# Side-chain choices for a minibinder against PhaE

The target is subunit PhaE of poly(3-hydroxyalkanoate) polymerase from a Chloroflexota bacterium, possibly a single domain of it: MKNSPDGQAPRDAQIGSDAAAESASERAALESVSTTLLMPGEDPSSPYIRDAEHWITVYSELYNFTVGILNRFRTEMAGLQKPAQEYLQSHDVVVHEEQIQRFAHRLAFWNRRLARLRARSGRAQTPTR

The starting design is a 91-residue minibinder: MEEIYDRILDLLSPYLDEETSEIVRAMMEDYADDPEELAEFLTSLFIRFIADEFGNDPDAENYARFRELRRAINGFIEYYFYNRYRYDRDR

This is the structural model for those sequences.
């Protein structure tokens, strides 16, 4: 009986403890992820309008897609037994809600930066290509 | 990207029969250019797996696999958008 979960706490207490321990661990990991967590190659000090436009596109697409995934979780959860619903609600729904907040925060940053960069160019000229 | 696909398949394979595993692998290859449908499909599989395991009272190893599979699928989604819209300043 090697690598069995034998020798752990009593099973009835362990079942509730295992689900609670996982939920706390997931929430702690999610809470350590800053809403300012950046994508690889993202430079928030970039002076280029093209970079701001690029990241607005990326974060807009991630935001919209993640909202779609969250909606799928909610739709499919409705037909499940309550313990599965409660598990998905407290883990997967929370994770996707937190990711939506991160992407919205990054979008707001780049929208403000794009406005500043465009104001610096200051005129109704053809955009640089 | 191939490493992420292999990881997701490894995590799913104990819960899929051989025929279903081949179907999932084929979908991953077909969706290389449209990963939104793959992510939605994987999300539905994940939800089904969770529901089935709660019908059988999950143990600590099941909860660990839920966490790993969730992270792998979410990592795939971010990696896809990073690569799809990657910008190298010269293009």
């Amino acid at each position: 009986m090697k690598n069995s979960p034998d020798g752990q706490a009593p099973r009835d207490a362990q079942i509730g403890s295992d689900a609670a321990a996982e939920s706390a661990s997931e929430r702690a990991a999610l809470e350590s992820v800053s809403t300012t967590l950046l994508m690889p190659g993202e430079d928030p000090s970039s002076p280029y309008i093209r970079d701001a436009e690029h990241w607005i596109t990326v974060y807009s697409e991630l935001y919209n897609f993640t909202v779609g995934i969250l909606n799928r979780f909610r739709t499919e959860m409705a037909g499940l037994q309550k313990p599965a619903q409660e598990y998905l609600q407290s883990h997967d729904v929370v994770v996707h809600e937190e990711q939506i907040q991160r992407f919205a925060h990054r979008l707001a940053f780049w929208n403000r930066r794009l406005a500043r960069l465009r104001a610096r160019s200051g005129r109704a000229q053809t955009p640089t290509r | 990207m191939e490493e992420i696909y292999d990881r997701i398949l490894d995590l799913l394979s104990p819960y899929l029969d051989e025929e279903t595993s081949e179907i999932v692998r084929a979908m991953m290859e077909d969706y290389a250019d449209d990963p939104e449908e793959l992510a939605e499909f994987l999300t539905s599989l994940f939800i089904r797996f969770i529901a089935d395991e709660f019908g059988n009272d999950p143990d600590a190893e099941n909860y660990a696999r839920f966490r790993e599979l969730r992270r792998a699928i979410n990592g795939f989604i971010e990696y896809y958008f990073y690569n799809r819209y990657r910008y190298d300043r010269d293009r």

The site is mostly helical. Binder helices 3 and 4 lie across the target's nonpolar Phe65, Phe73, Tyr87 and Leu88, among charged target residues such as Glu61, Arg72, Glu76 and Asp92. All structures and binding outcomes here are computed, not measured. Each step mutates the working design, meaning the best so far, and is compared with it.

## 1. Phe46→Ala, Ile77→Val

Binder Phe46 rests against target Phe73 and Asp92, and binder Ile77 against target Phe65. Predicted affinity following these mutations turns out far lower, and the starting design stays. The model cannot place the variant reliably. Both mutations remove nonpolar bulk from the target's aromatic rings, a plausible cause, but their shares cannot be separated.

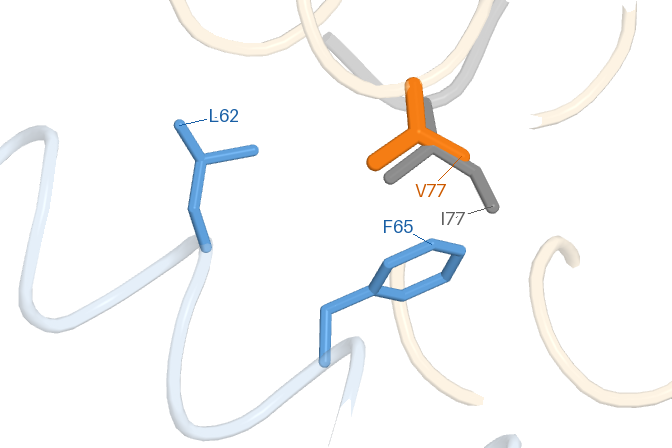
Ile77→Val beside target Leu62 and Phe65, with the old side chain gray, the new one orange and target residues blue, as in all close-ups. Here and below, any dashes link polar atoms that lie close in one sampled model; a bond that most other predictions lack is treated as absent in the text.

## 2. Glu40→Arg, Ile50→Val

Binder Glu40 forms a salt bridge with target Arg72, while binder Ile50 touches target Tyr87 and Leu88. Judged against the working design, the pair confers improved predicted binding, and both mutations are carried forward.

Val50 keeps the same partners, and binder Ile47 now reaches target Leu88. However, Arg40 puts a like charge against target Arg72, and binder Asn74 and Glu78 lose their polar bonds. Closer nonpolar packing may compensate, but the contacts do not readily explain the gain.

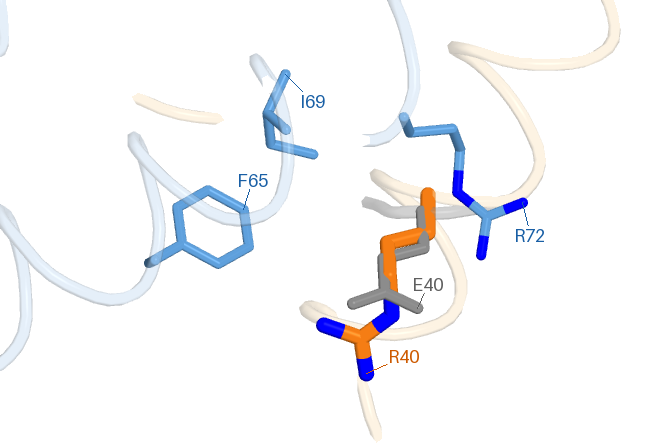
Glu40→Arg with target Phe65, Ile69 and Arg72.

## 3. Ile47→Val, Ala51→Gly, Asp59→Thr, Tyr85→Gly

Binder Ile47 meets target Phe73, Glu76 and Leu88, and binder Ala51 meets target Leu80. Binder Tyr85 lies on target Val58 and hydrogen-bonds to target Glu61, while the binder's loop residue Asp59 makes no lasting contact. Looking at this set, the predicted binding verdict is favorable, and all four are kept.

Val47 adds target Met77, Gly51 only grazes the target, and Thr59 and Gly85 stay clear. Binder Ser44 settles against target Glu76, and binder Tyr82 against target Leu62. Smaller side chains may let the helices seat more closely, though no mutation is isolated.

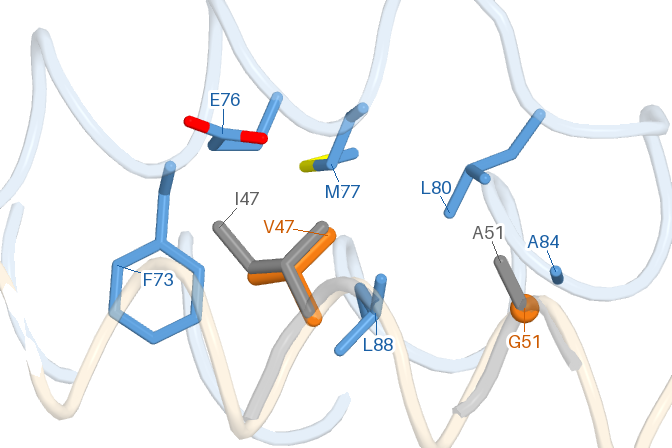
Ile47→Val and Ala51→Gly near target Phe73, Met77 and Leu80, with the old binder laid onto the new pose.

## 4. Phe49→Thr, Asn74→Ile, Glu78→Ile

Binder Asn74 brushes target His96, while binder Phe49 and Glu78 have no persistent partners. Computed affinity following these mutations turns out higher, and all three join the working design.

The pose shifts. Ile74 rests on target His96, Ile78 reaches target Met39 and Phe103, and Thr49 remains off the interface. Binder Thr43 gains target Ile69, and binder Arg70 bonds to the backbone of target His91. Replacing underused polar groups with nonpolar contact probably helps, but the credit belongs to the set.

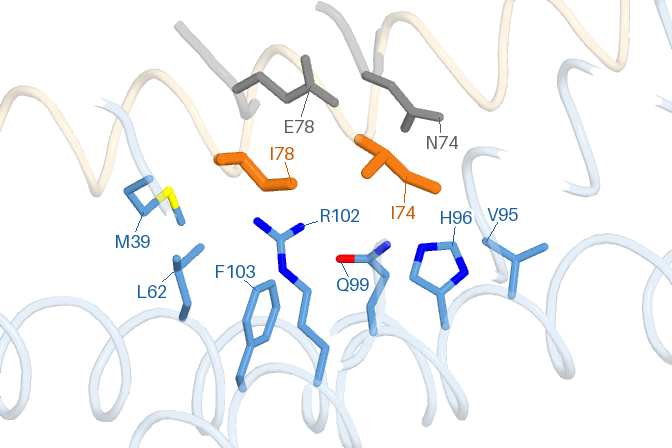
Glu78→Ile and Asn74→Ile among target Met39, His96 and Phe103.

## 5. Ser21→Ala, Thr43→Asn, Arg65→Tyr

Binder Thr43 nestles among target Ile69, Arg72 and Phe73; binder Ser21 and Arg65 lie off the interface. Against the working design, the set confers diminished predicted binding and is dropped.

Of those partners, Asn43 keeps only target Ile69, and binder Val50 loses target Tyr87. Since the other mutated positions still make no contact, the likeliest cause is swapping threonine's branched, partly nonpolar side chain for an amide.

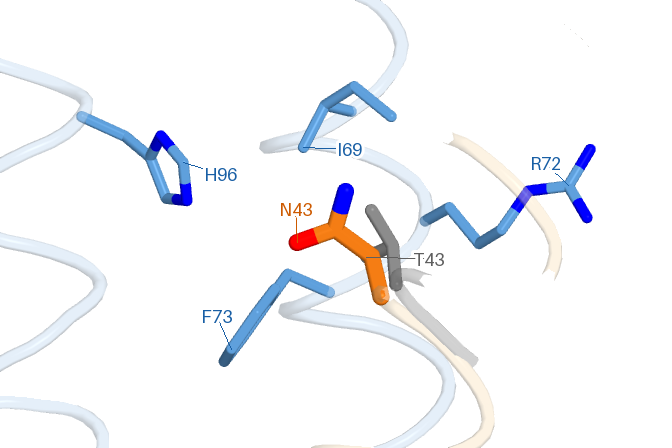
Thr43→Asn with target Ile69, Arg72 and Phe73.

## 6. Glu36→Asp, Val47→Ala, Gly55→Lys, Ile78→Phe

Binder Glu36 lies along target Phe65, and binder Val47 against target Phe73, Glu76 and Met77. Binder Gly55 skims target Gln81, and binder Ile78 touches target Met39 and Phe103. The predicted binding verdict is strongly unfavorable, so none is kept.

No dependable complex emerges. Shortening residues 36 and 47 could leave gaps, while enlarging 55 and 78 could cause crowding.

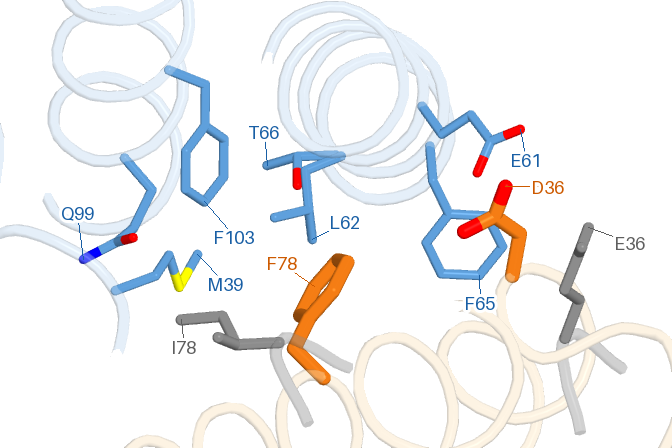
Ile78→Phe and Glu36→Asp near target Met39, Phe65 and Phe103, with the variant laid onto the earlier design's pose.

## 7. Thr43→Asn, Phe54→Tyr

Binder Thr43 contacts target Ile69, Arg72 and Phe73, and binder Phe54 covers target Pro83, Ala84 and Tyr87. Modelled affinity following the pair turns out lower, and it is discarded.

Tyr54 preserves the ring's contacts. Asn43 again retains only target Ile69, and binder Arg40 and Ser44 let go of target Arg72. The echo of step 5 points toward Asn43, although a cost from tyrosine's hydroxyl is not excluded.

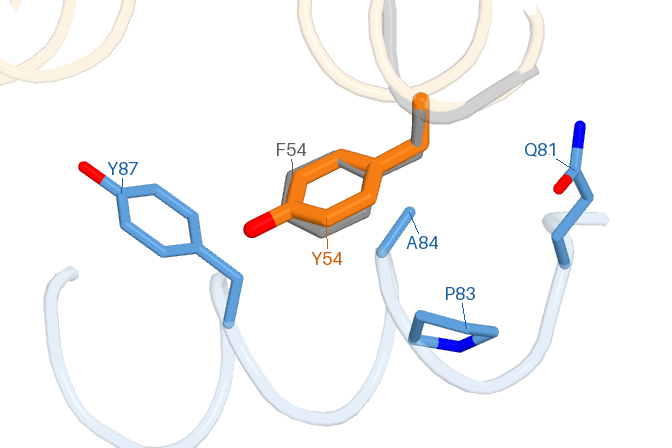
Phe54→Tyr beside target Pro83, Ala84 and Tyr87, with the old binder laid onto the new pose.

## 8. Phe46→Trp, Phe54→Leu

Binder Phe46 faces target Phe73 and Asp92, and binder Phe54 spans target Pro83, Ala84 and Tyr87. Judged against the working design, the pair confers greatly diminished predicted binding and is set aside.

Trp46 keeps its partners and even hydrogen-bonds to target Asp92, but Leu54 loses target Pro83. Binder Val47 parts from target Met77, and binder Arg70 from the target's His91 backbone. Tryptophan may wedge the surfaces apart, or leucine may cover too little.

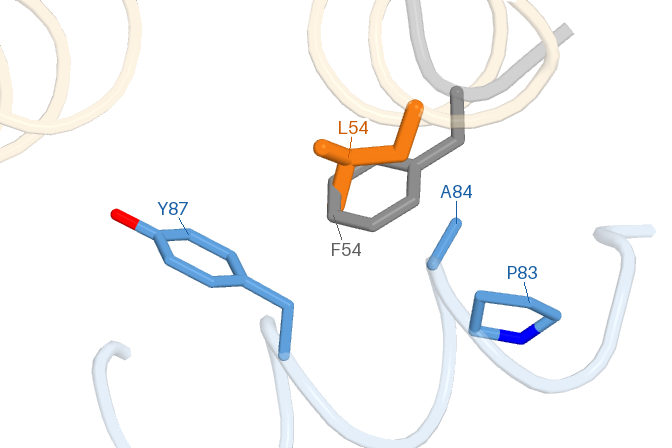
Phe54→Leu with target Pro83, Ala84 and Tyr87.

## 9. Gly55→Pro, Arg70→Asn

Binder Gly55 grazes target Gln81. Binder Arg70 forms a salt bridge with target Asp92, hydrogen-bonds to target Tyr87 and the His91 backbone, and touches target Val95. Looking at the pair, the predicted binding verdict is neutral, and the working design stands.

Pro55 remains marginal. In a shifted pose, Asn70 hydrogen-bonds to target Asp92 and His96, and binder Ile74 picks up target Val95. These replacements apparently offset the lost salt bridge.

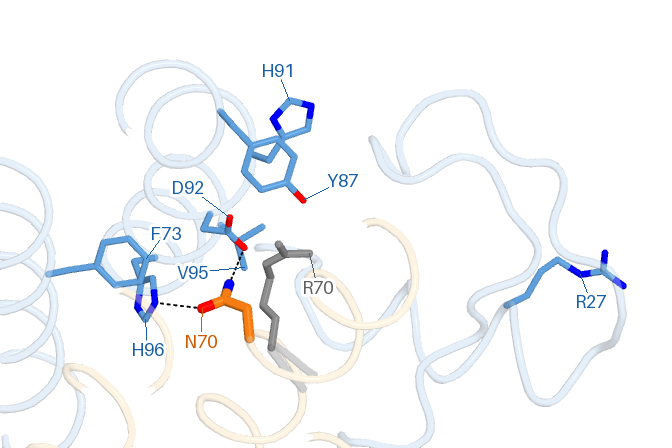
Arg70→Asn among target Tyr87, His91, Asp92 and His96.

## 10. Tyr63→Leu, Tyr82→Leu

Binder Tyr63 leans on target Tyr87. Binder Tyr82 touches target Met39, Pro40 and Trp55 and hydrogen-bonds to the Pro40 backbone. Predicted affinity following these mutations turns out essentially unchanged, and neither is adopted.

The pose moves, with Leu63 still on target Tyr87 and Leu82 on target Met39 and Trp55. Nonpolar contact seems sufficient here, without rings or hydroxyls.

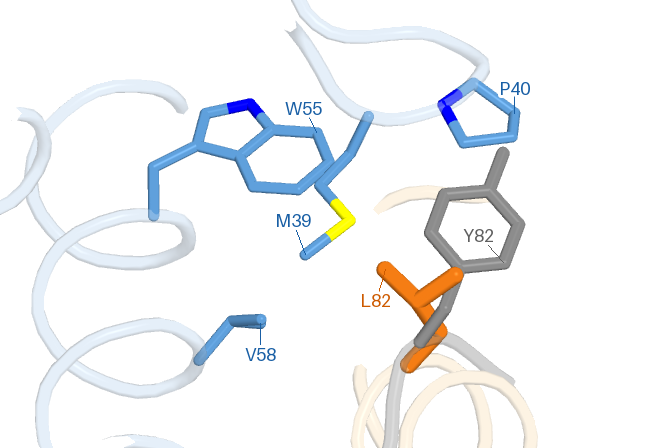
Tyr82→Leu beside target Met39, Pro40 and Trp55.

## 11. Glu36→Asp, Arg70→Trp, Arg71→Gln

Binder Glu36 touches target Phe65, binder Arg70 bonds to target Tyr87, His91 and Asp92, and binder Arg71 has no regular partner. Relative to the working design, the set confers much weaker predicted binding and is rejected.

The variant has no trustworthy modelled placement. A rigid tryptophan may fit poorly where arginine and asparagine both make polar bonds, but Asp36, shared with step 6, is also suspect.

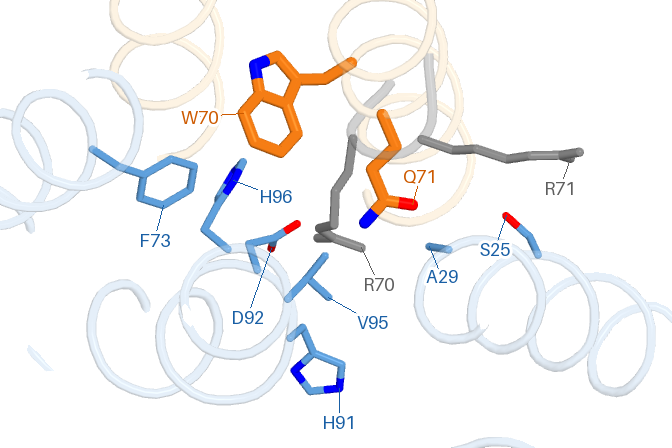
Arg70→Trp and Arg71→Gln near target His91, Asp92 and His96.

## 12. Arg67→Lys, Tyr82→Leu, Arg84→Lys, Arg86→Glu

Binder Tyr82 sits against target Met39, Pro40 and Trp55, and binder Arg84 pairs with target Glu61. Binder Arg86 brushes target His54, while binder Arg67 is unengaged. The computed binding verdict is neutral, leaving the working design as it is.

Lys84 preserves the salt bridge and Leu82 the nonpolar contacts; Lys67 and Glu86 make little or no contact. Target Asp51 trades its salt bridge with binder Arg89 for a hydrogen bond with the binder's own Tyr87. Similar chemistry probably accounts for the similar result.

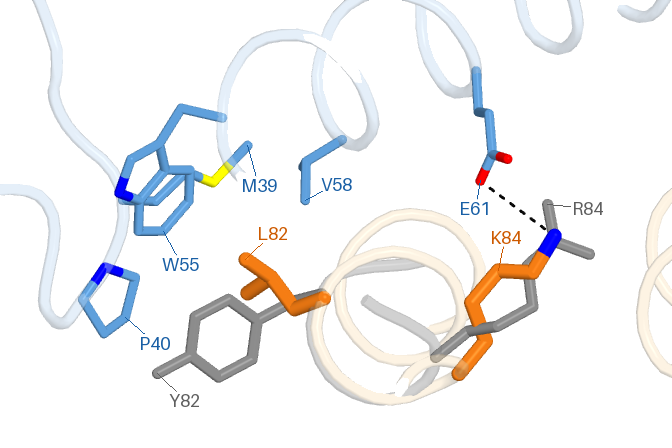
Tyr82→Leu and Arg84→Lys with target Met39, Pro40, Trp55 and Glu61.

## 13. Arg40→Asn, Gly55→Ser, Arg70→Gly, Ile74→Met

Binder Arg40 contacts target Phe65 and Arg72, and binder Gly55 skims target Gln81. Binder Arg70 holds its network around target Asp92, and binder Ile74 meets target His96. Expected affinity following these mutations turns out lower, and they are dropped.

Asn40 hydrogen-bonds to target Arg72 but leaves Phe65, Ser55 bonds to target Gln81, and Met74 adds target Gln99. Gly70, however, hardly reaches target Asp92. Unlike asparagine, glycine offers no replacement side-chain bonds and can loosen a helix, making it a plausible but unisolated cause.

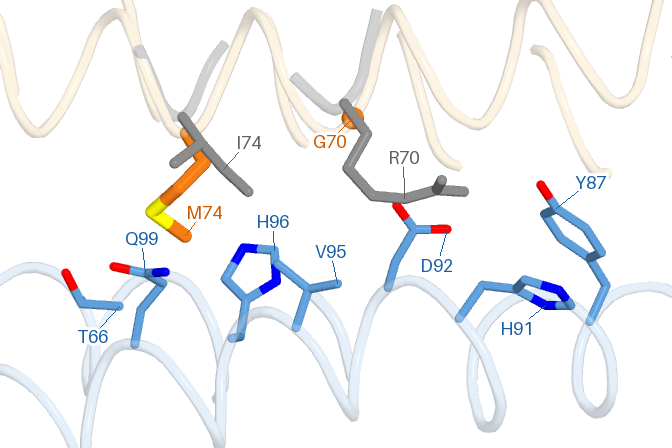
Arg70→Gly and Ile74→Met near target Asp92, His96 and Gln99.

## 14. Arg40→Leu, Val47→Ile, Tyr63→Leu, Ile78→Glu

On the binder, Arg40 touches target Phe65 and Arg72, Val47 touches target Phe73, Glu76 and Met77, Tyr63 touches target Tyr87, and Ile78 touches target Met39 and Phe103. Judged against the working design, the set confers no real change in predicted binding and is not retained.

Leu40 and Leu63 keep those partners, and Ile47 exchanges target Met77 for Arg72. Glu78 gives up target Phe103 but gains a hydrogen bond to target Gln99 and a salt bridge to target Arg102, apparently an even trade.

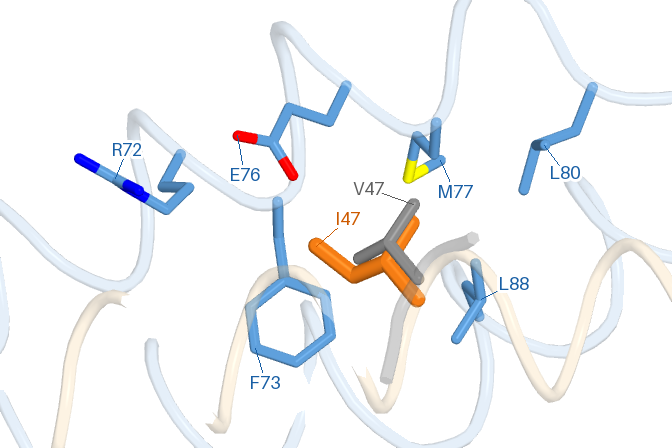
Val47→Ile among target Arg72, Phe73, Glu76 and Met77.

## 15. Glu3→Arg, Ser44→Asn, Glu68→Tyr, Arg84→Gln

Binder Ser44 hydrogen-bonds to target Arg72 and Glu76, and binder Arg84 pairs with target Glu61. Binder Glu3 and Glu68 lie outside the interface. Looking at these mutations, the predicted binding verdict is strongly unfavorable, and all are discarded.

The modelled binding mode is too uncertain to read. Asparagine may be too large for serine's spot, and glutamine lacks the charge that arginine and lysine offer target Glu61. Effects on the binder's fold are also possible.

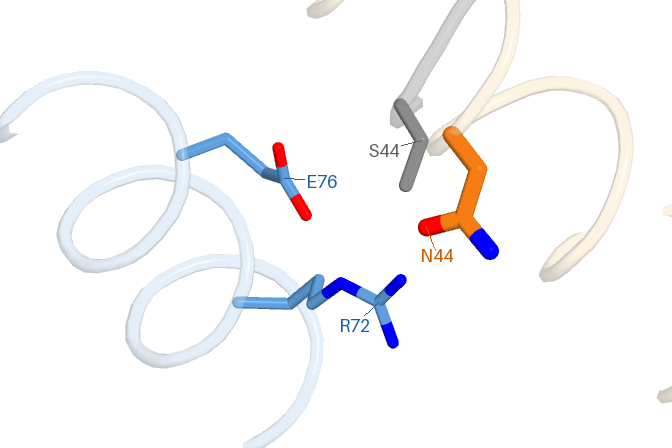
Ser44→Asn beside target Arg72 and Glu76.

## 16. Arg40→Leu, Val47→Ile, Ile78→Glu, Gly85→Asn

Binder Arg40 meets target Phe65 and Arg72, binder Val47 target Phe73, Glu76 and Met77, and binder Ile78 target Met39 and Phe103. Binder Gly85 just reaches target His54 and Val58. Predicted affinity turns out about the same, so the working design continues.

The first three mutations behave much as in step 14. Asn85 touches target Val58 and hydrogen-bonds to target Glu61 without evident benefit, perhaps because such a bond merely replaces one with water.

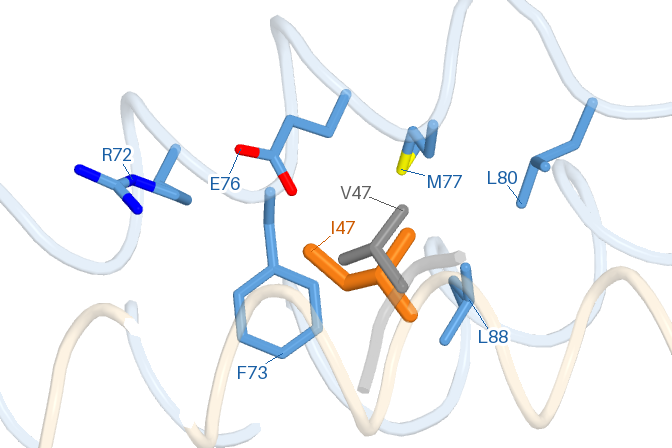
Val47→Ile with target Arg72, Phe73 and Glu76.

## 17. Val47→Ile, Ile74→Thr

Binder Val47 contacts target Phe73, Glu76 and Met77, and binder Ile74 rests on target His96. Against the working design, the pair confers no appreciable change in modelled binding and is not kept.

Ile47 holds the same partners, while Thr74 only brushes target His96 and Gln99. This suggests that Ile74 alone does not account for the gain in step 4.

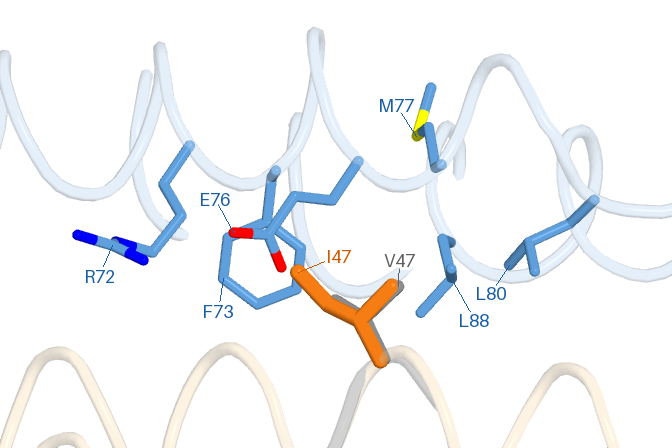
Val47→Ile near target Phe73, Glu76 and Met77.

## 18. Ile77→Thr, Ile78→Glu

Binder Ile77 lies against target Phe65, and binder Ile78 against target Met39 and Phe103. The predicted binding verdict is strongly unfavorable, and the pair is rejected.

Thr77 still touches target Phe65, and Glu78 again bonds to target Gln99 and Arg102. Binder Val47 loses target Met77, and binder Arg89 its salt bridge to target Asp51. Because Glu78 is tolerated in steps 14 and 16, albeit with other mutations, the likelier cause is Thr77, a smaller, more polar residue against an aromatic ring.

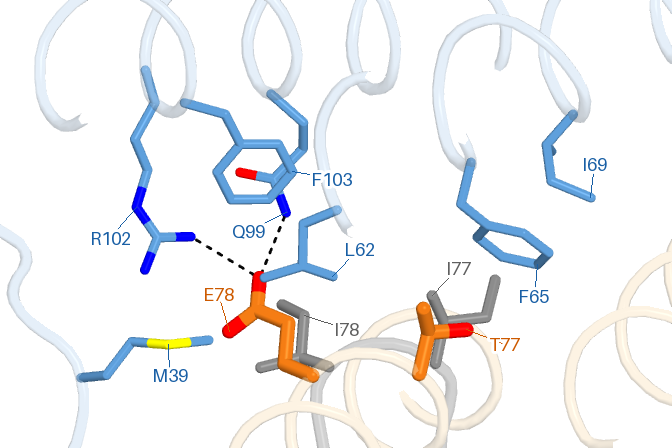
Ile78→Glu and Ile77→Thr with target Phe65, Gln99, Arg102 and Phe103.

## The final design and what the target asks for

The best design is the one from step 4, which also carries the mutations of steps 2 and 3: MEEIYDRILDLLSPYLDEETSEIVRAMMEDYADDPEELARFLTSLFVRTVGDEFGNDPTAENYARFRELRRAIIGFIIYYFYNRGRYDRDR

Its predicted binding is far better than the starting design's, and its interface is modelled with confidence.

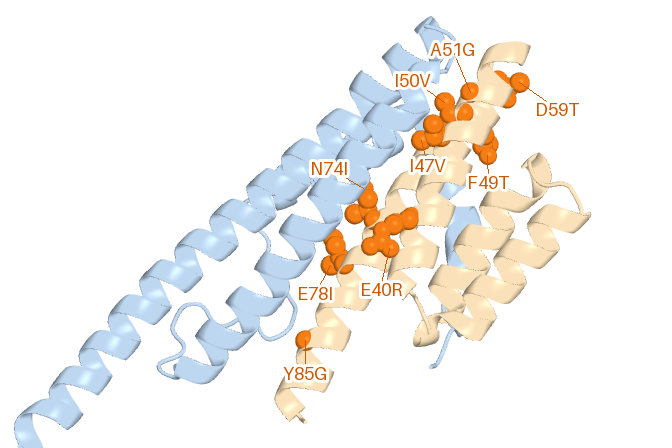
The final complex, with the target pale blue, the binder pale orange and side chains that differ from the start as orange spheres.

The predictions favor a closely fitted nonpolar core, though the evidence comes from combined mutations. On the binder, that means Ile77 against target Phe65, Thr43 and Phe46 against target Phe73, and Phe54 over target Pro83, Ala84 and Tyr87. Valine or isoleucine suits binder position 47, and valine suits 50. Binder Phe81 and Phe66 also meet the target's aromatic rings but are untested.

Around that core, the predictions favor a small hydrogen-bonding Ser44 facing target Arg72 and Glu76, arginine or asparagine at binder position 70 facing target Asp92, and a positive charge at binder position 84 facing target Glu61. Binder positions 40, 63 and 82 accept leucine, 74 accepts threonine, and 78 accepts isoleucine or glutamate.

Binder changes to avoid, as they appear only in variants predicted to bind worse, include a smaller or polar residue at 77, alanine or tryptophan at 46, alanine at 47, leucine at 54, asparagine at 43 or 44, aspartate at 36, and glycine or tryptophan at 70. Added hydrogen bonds do not appear to make up for a poorer fit in the core.